Mutating a minibinder against a Fic family protein

The target was a Fic family protein from Gammaproteobacteria.

Target sequence: MSFVLAKTRFYEVYGDQLNDRQARIVSRVFAEGRKGFEDGITTRKYEAITKCPNRTASRDLSDLIAKGIIIPLPDGGRTTRYELTMVEPALPGLMRK

Starting minibinder: NEIREAIKSLKKALKILRKITLMLFKEMMKSGGSSSKRGEIYVPILKNLATAMSALRERIKELEKEANQ

Predicted starting complex, target first:
């Protein structure tokens, strides 16, 4: 349930900010579930999924970064990986005892 | 009126945060990306900025719904 709610809230907040390519990569990450989030997004994955050249993928990813829709992961590889910024469920702490 | 002024102010703040976010990201990428020592500094800042922008967007959407009834 919370994953479905997170997806719904994500699109409420960001859905109108995405171009068709960006929407496709986001849809793929949600479709892959936990594995998609753990693997993250690379420029190469973006290119493969959206069928666009490197320069377009780099521009699209920079746009997502600027909008706060993805964030870079801190891992040490040569390739920067990004994760979706998760829209947290509102104040789950108030629901807990 | 008051709601529309709040929307305007939050959109201005969001635009500034987007600009800062992109500037910091580009600076990090010039210095070796998220895997560099500079990435250890910039990635947490970018994450905090993304969280703030997400909250602002949610609030703007809420206020826009109120303003449009």
């Amino acid at each position: 349930m919370s994953f479905v709610l997170a997806k719904t809230r994500f699109y409420e907040v960001y859905g109108d900010q995405l171009n068709d390519r960006q929407a496709r990569i986001v849809s793929r990450v949600f479709a892959e579930g936990r594995k998609g989030f753990e693997d993250g997004i690379t420029t190469r994955k973006y290119e493969a999924i959206t069928k666009c050249p490197n320069r377009t993928a780099s521009r699209d990813l920079s746009d997502l970064i600027a909008k706060g829709i993805i964030i870079p992961l801190p891992d040490g590889g040569r390739t920067t990986r990004y994760e979706l910024t998760m829209v947290e469920p509102a104040l789950p702490g108030l629901m807990r005892k | 009126n008051e709601i529309r002024e709040a929307i305007k102010s939050l959109k201005k703040a969001l635009k500034i945060l987007r600009k800062i976010t992109l500037m910091l990201f580009k600076e990090m990428m010039k210095s070796g990306g998220s895997s560099s020592k500079r990435g250890e500094i910039y990635v947490p800042i970018l994450k905090n900025l993304a969280t703030a922008m997400s909250a602002l967007r949610e609030r703007i959407k809420e206020l826009e719904k109120e303003a449009n009834q």

All structures and binding outcomes here were predicted computationally, and none has been measured.

1. Lys47Met vs. the starting design: equivalent in predicted binding. On the binder's second helix, both side chains rested against target Ile71, suggesting that this contact did not need lysine's charge. The starting sequence remained the working design.

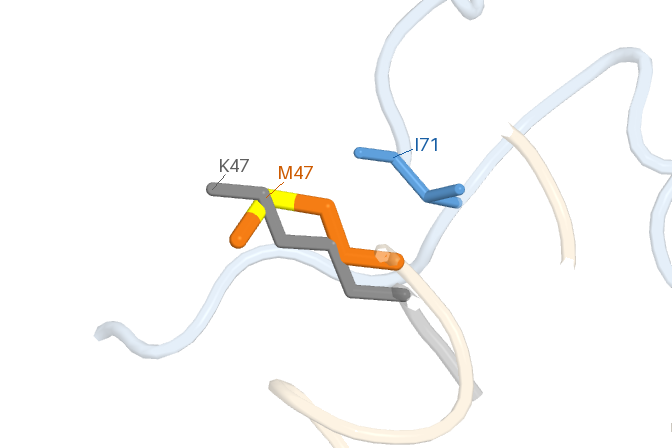
Lys47Met beside target Ile71, with the old side chain in gray, the new one in orange and the target in blue. Here and below, any dashes link polar atoms that lie close in one sampled model; some don't hold up in repeat predictions, and the text doesn't count them.

2. With Arg18Gln, the binder was predicted to be tighter than the working design. On the first helix, glutamine kept arginine's packing against target Ala66 and Lys67 but dropped its hydrogen bond to target Gln17. Binder Arg57 picked up that partner, perhaps because the shorter, neutral side chain made room. The mutation was carried forward.

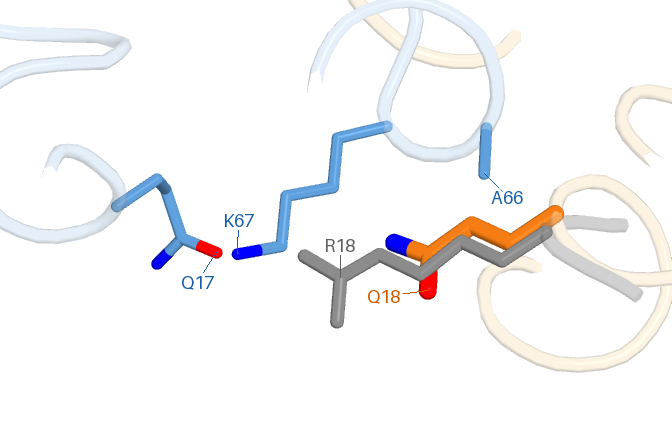
Arg18Gln with target Gln17, Ala66 and Lys67.

3. Were the binder to take on Ser34Lys, the expected result would be little change in binding. In the loop between the helices, serine had hydrogen-bonded to the backbone of target Leu73, whereas lysine only grazed target Gly76. That bond seemed dispensable, and the mutation was left behind.

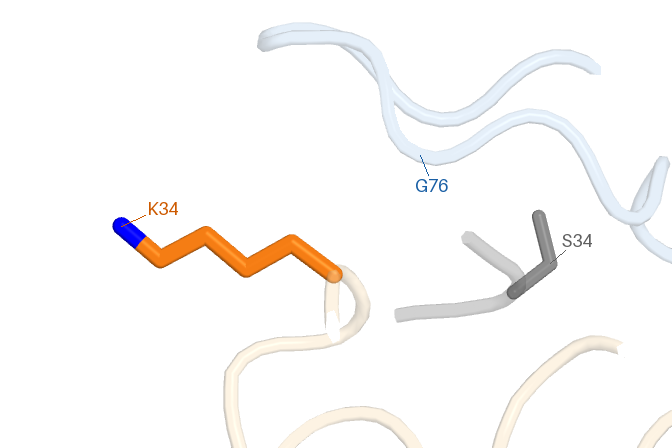
Ser34Lys near target Gly76, with the old binder overlaid on the new pose.

4. Phe25Asp + Ala50Gly + Arg57Asn vs. the working design: predicted far weaker, with no reliable bound arrangement. Binder Phe25 had covered target Ile65 and Tyr82, Ala50 had met target Gly68 and Ile71, and Arg57 had spanned target Val13, Tyr14 and Gln17. A charge on a nonpolar patch, a helix-loosening glycine or a shortened reach could each have contributed. None was kept.

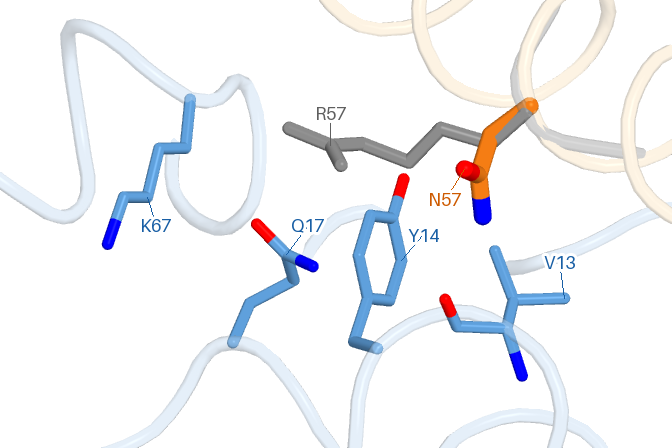
Arg57Asn overlaid on the earlier pose, with target Val13, Tyr14, Gln17 and Lys67.

5. With Met53Glu, the binder was predicted to be far looser than the working design. Methionine on the second helix had leaned against target Lys67, and the variant could not be placed with confidence. Glutamate might look a natural partner for lysine, but burying its charge probably cost more than any pairing repaid. Methionine stayed.

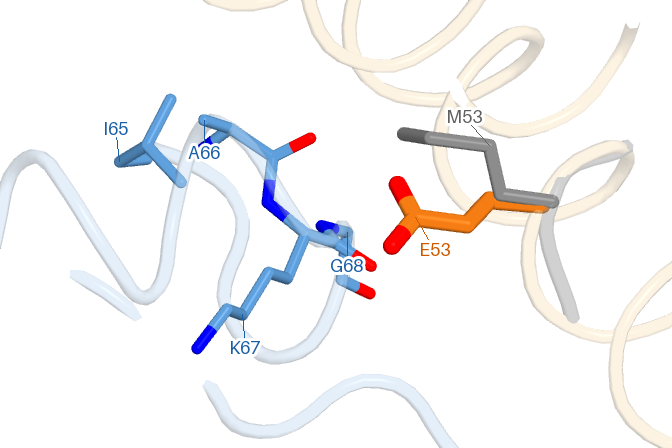
Met53Glu overlaid on the earlier pose, with target Ile65, Ala66, Lys67 and Gly68.

6. Were the binder to take on Leu22Phe + Ser34Thr + Arg59Ala, the computed result would be weaker binding. Phenylalanine met target Ala66 as leucine had. Threonine kept the bond to target Leu73, packed around it and added a bond to the backbone of target Gly76. Alanine lost arginine's contact with target Met95, a possible but unproven cause. The set was dropped.

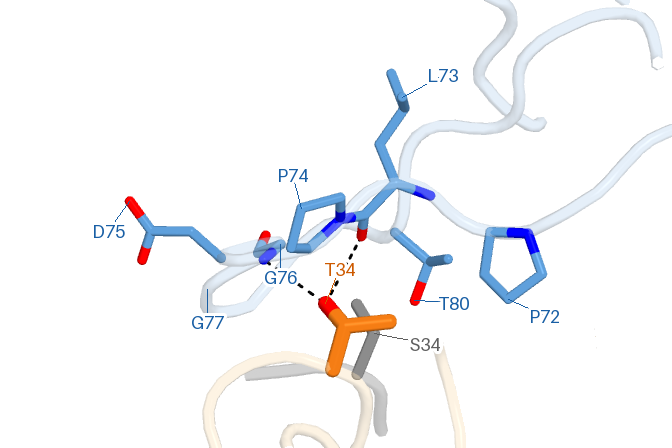
Ser34Thr beside the target stretch from Pro72 to Gly77, and target Thr80.

7. Ser34His + Val43Trp + Ala50Gln vs. the working design: predicted far weaker, and discarded. No dependable complex emerged. Binder Ser34 had bonded to target Leu73, Val43 had fitted against target Pro72 and Pro74, and Ala50 against target Gly68 and Ile71. Every replacement was larger, so crowding was a plausible explanation.

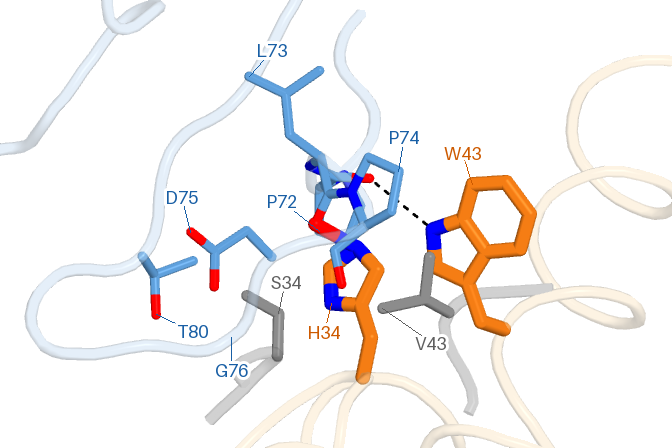
Ser34His + Val43Trp beside the target stretch from Pro72 to Gly76, and target Thr80.

8. With Arg59Met, the binder was expected to be looser than the working design. This second-helix position lost its contact with target Met95, while binder Lys61 lost its packing against target Val13 and its salt bridge to target Asp16. New hydrogen bonds to target Thr80 and Glu12 apparently did not compensate, and arginine stayed.

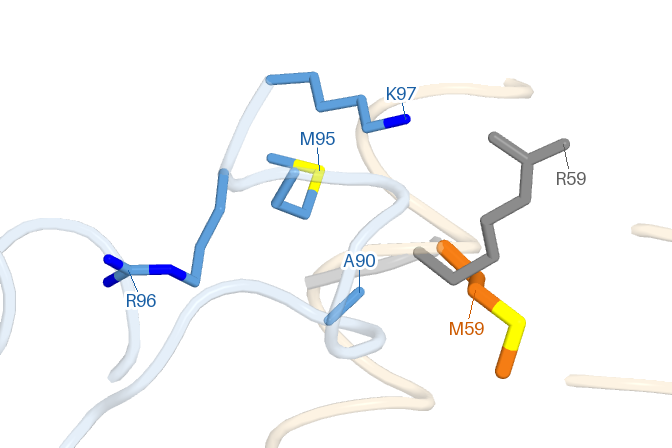
Arg59Met with target Ala90, Met95, Arg96 and Lys97.

9. Were the binder to take on Gly39Tyr + Leu46Ile, the predicted result would be improved binding. Early in the second helix, where glycine had made no lasting contact, tyrosine lay against target Pro74, Asp75 and Thr80 and hydrogen-bonded to the last. Isoleucine kept leucine's contact with target Pro72, while binder Ser34 released target Leu73. The ring's added surface was the likelier source of the gain, though neither mutation was tried alone. Both joined the working design.

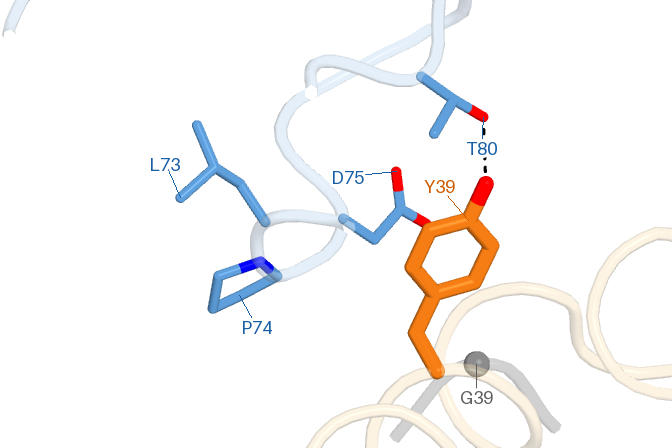
Gly39Tyr with target Leu73, Pro74, Asp75 and Thr80.

10. Phe25Met + Ser54Asn + Glu58Ile vs. the working design: computed to be weaker. Methionine retained the contacts with target Ile65 and Tyr82 and added Pro72, while asparagine, like serine, only skimmed the target. Isoleucine stayed on target Val13 but lost glutamate's salt bridge to target Arg9, and binder Thr21 slipped off target Ala66. Either loss, or the missing aromatic ring, might have mattered. Nothing was carried forward.

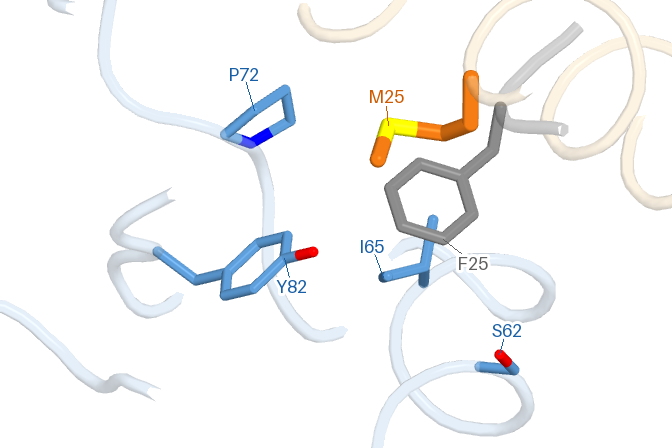
Phe25Met with target Ser62, Ile65, Pro72 and Tyr82.

11. With Met53Trp + Glu58Asp, the binder was predicted to be far looser than the working design, and its placement became uncertain. Tryptophan may have been too bulky for methionine's spot against target Lys67, and aspartate too short to reach target Arg9 and Val13 as glutamate had. Both were set aside.

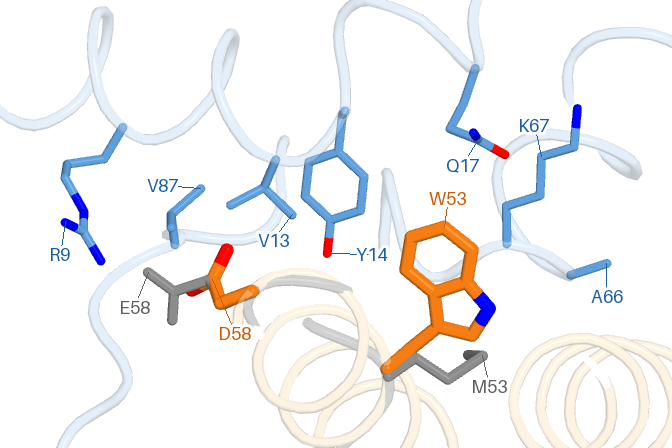
Met53Trp + Glu58Asp overlaid on the earlier pose, with target residues including Arg9, Val13 and Lys67.

12. Were the binder to take on Ser54Gln + Arg57Ile + Glu58Ile, the modelled result would be improved binding. Where serine had hardly reached, glutamine hydrogen-bonded to target Tyr14 and the backbone of target Met86, and packed against target Val87. Binder Ile57 still covered target Val13 and Tyr14, and Ile58 still met target Val13, although arginine's hydrogen bonds and glutamate's salt bridge were gone. Nonpolar packing flanked by glutamine's bonds seemed to suit this patch. Glu58Ile had also appeared in the losing tenth design, so its own effect remained unclear. All three were adopted.

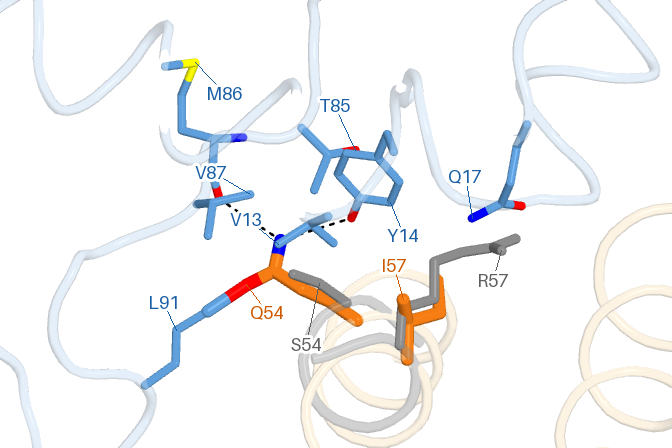
Ser54Gln + Arg57Ile with target residues including Val13, Tyr14, Met86 and Val87.

13. Leu22Ala vs. the working design: equivalent in the prediction. Leucine on the first helix had packed against target Ala66, which alanine only brushed, so that contact appeared to contribute little. Leucine was retained.

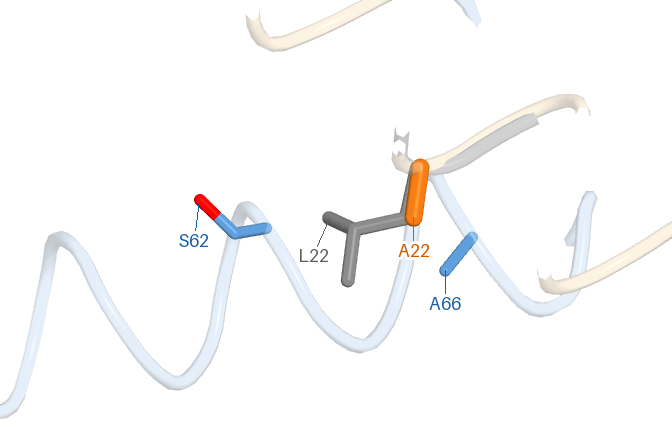
Leu22Ala with target Ser62 and Ala66.

14. With Ser34Lys + Lys47Arg, the binder was expected to be on par with the working design. Lysine replaced a by now disengaged loop serine and just reached target Arg78. Arginine kept the packing against target Ile71 and added a salt bridge to target Glu83, with no evident benefit. Neither was kept.

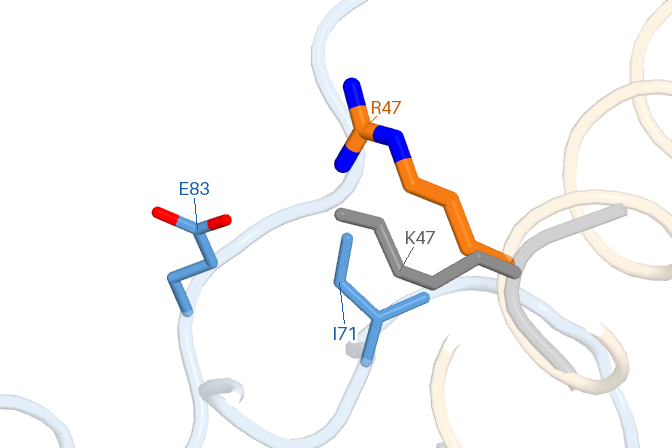
Lys47Arg with target Ile71 and Glu83.

15. Were the binder to take on Ser34Lys + Glu62Ala, predicted binding would be essentially unchanged. The loop lysine again grazed target Arg78, and binder position 62, late in the second helix, had no stable target partner as either residue. Both sites looked peripheral, and the working design stood.

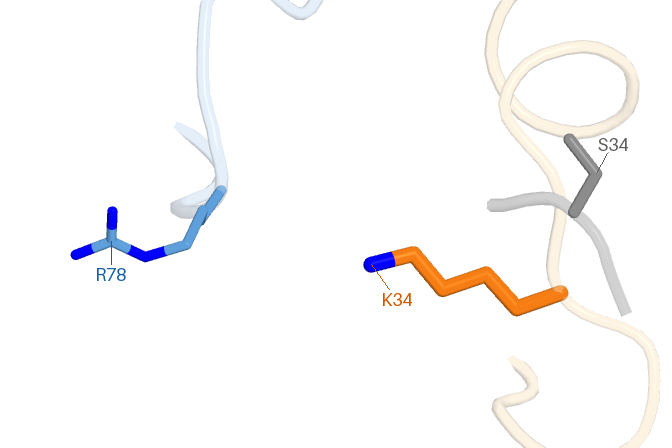
Ser34Lys near target Arg78, with the old binder overlaid on the new pose.

16. Lys47Arg alone vs. the working design: computed to be equivalent. The contact with target Ile71 persisted, the salt bridge to target Glu83 reappeared, and binder Tyr39 gained contact with target Gly76. Surface charge pairs compete with water, which may explain the flat result. Lysine stayed.

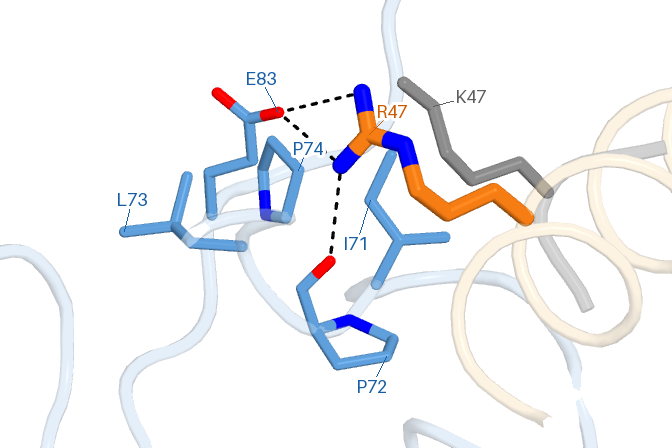
Lys47Arg with target Ile71, Pro72, Leu73, Pro74 and Glu83.

17. With Glu40Lys, the binder was predicted to be on par with the working design. Neither side chain engaged the target from this second-helix position, probably why reversing the charge mattered so little. The mutation was not adopted.

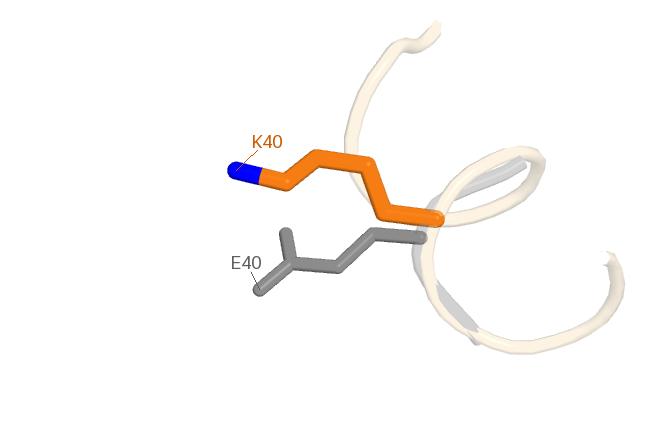
Glu40Lys, with no target residue near enough to draw.

18. Were the binder to take on Ser35Asn + Lys47Arg, the expected result would be no appreciable change in binding. At the start of the second helix, asparagine lightly touched target Asp75, where serine had lacked a steady partner. Arginine again paired with target Glu83, binder Ala50 met target Ile71, and binder Gln54 bonded to the backbone of target Glu88. These extra contacts did not explain the tie, and the pair was left out.

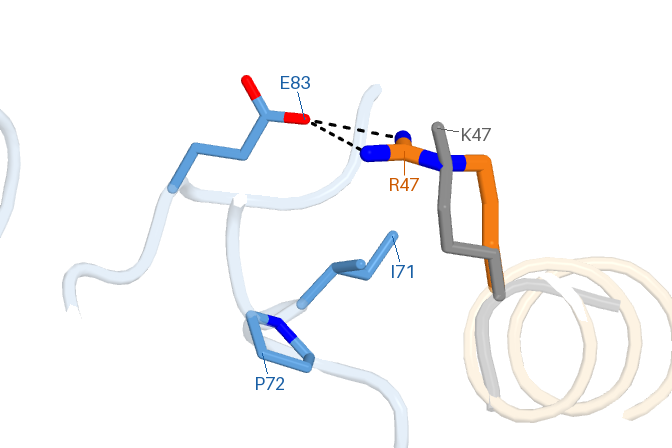
Lys47Arg with target Ile71, Pro72 and Glu83.

The best design overall was the twelfth, carrying Arg18Gln + Gly39Tyr + Leu46Ile + Ser54Gln + Arg57Ile + Glu58Ile. It was predicted to bind far better than the start, with a confidently modelled interface.

Final sequence: NEIREAIKSLKKALKILQKITLMLFKEMMKSGGSSSKRYEIYVPIIKNLATAMQALIIRIKELEKEANQ

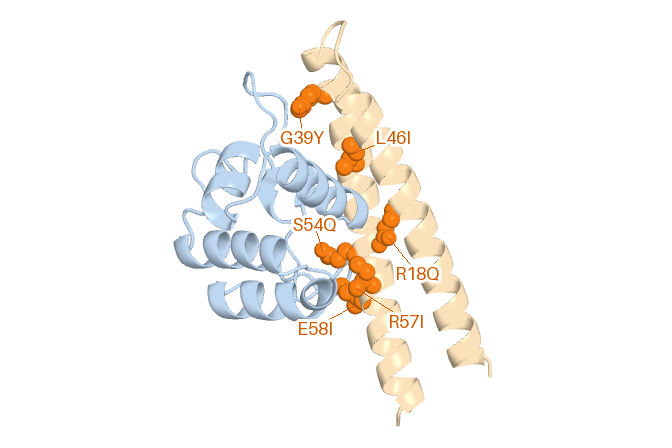
The final complex, with the target in pale blue, the binder in pale orange and the mutated side chains as orange spheres.

Against this target, the predictions favored a largely nonpolar center: binder Phe25 on target Ile65 and Tyr82, Val43 and Ile46 on target Pro72, a small Ala50 against target Gly68, and a flexible, uncharged Met53 beside target Lys67. Around it, they favored glutamine over arginine at binder position 18. In combined mutations, they also favored a tyrosine at 39 reaching target Pro74 and Thr80, a hydrogen-bonding glutamine at 54 for target Tyr14 and Met86, and isoleucines at 57 and 58 over target Val13.

The predictions argued against a negative charge at binder position 53 and against replacing Arg59, although its contact with target Met95 was not evident in the final complex. Less certainly, since these came in groups, they disfavored removing the ring at 25, tryptophan at 43 or 53, and glycine or glutamine at 50. Binder positions 22, 34, 35, 40, 47 and 62 each tolerated some change, and an extra salt bridge to target Glu83 brought no predicted gain.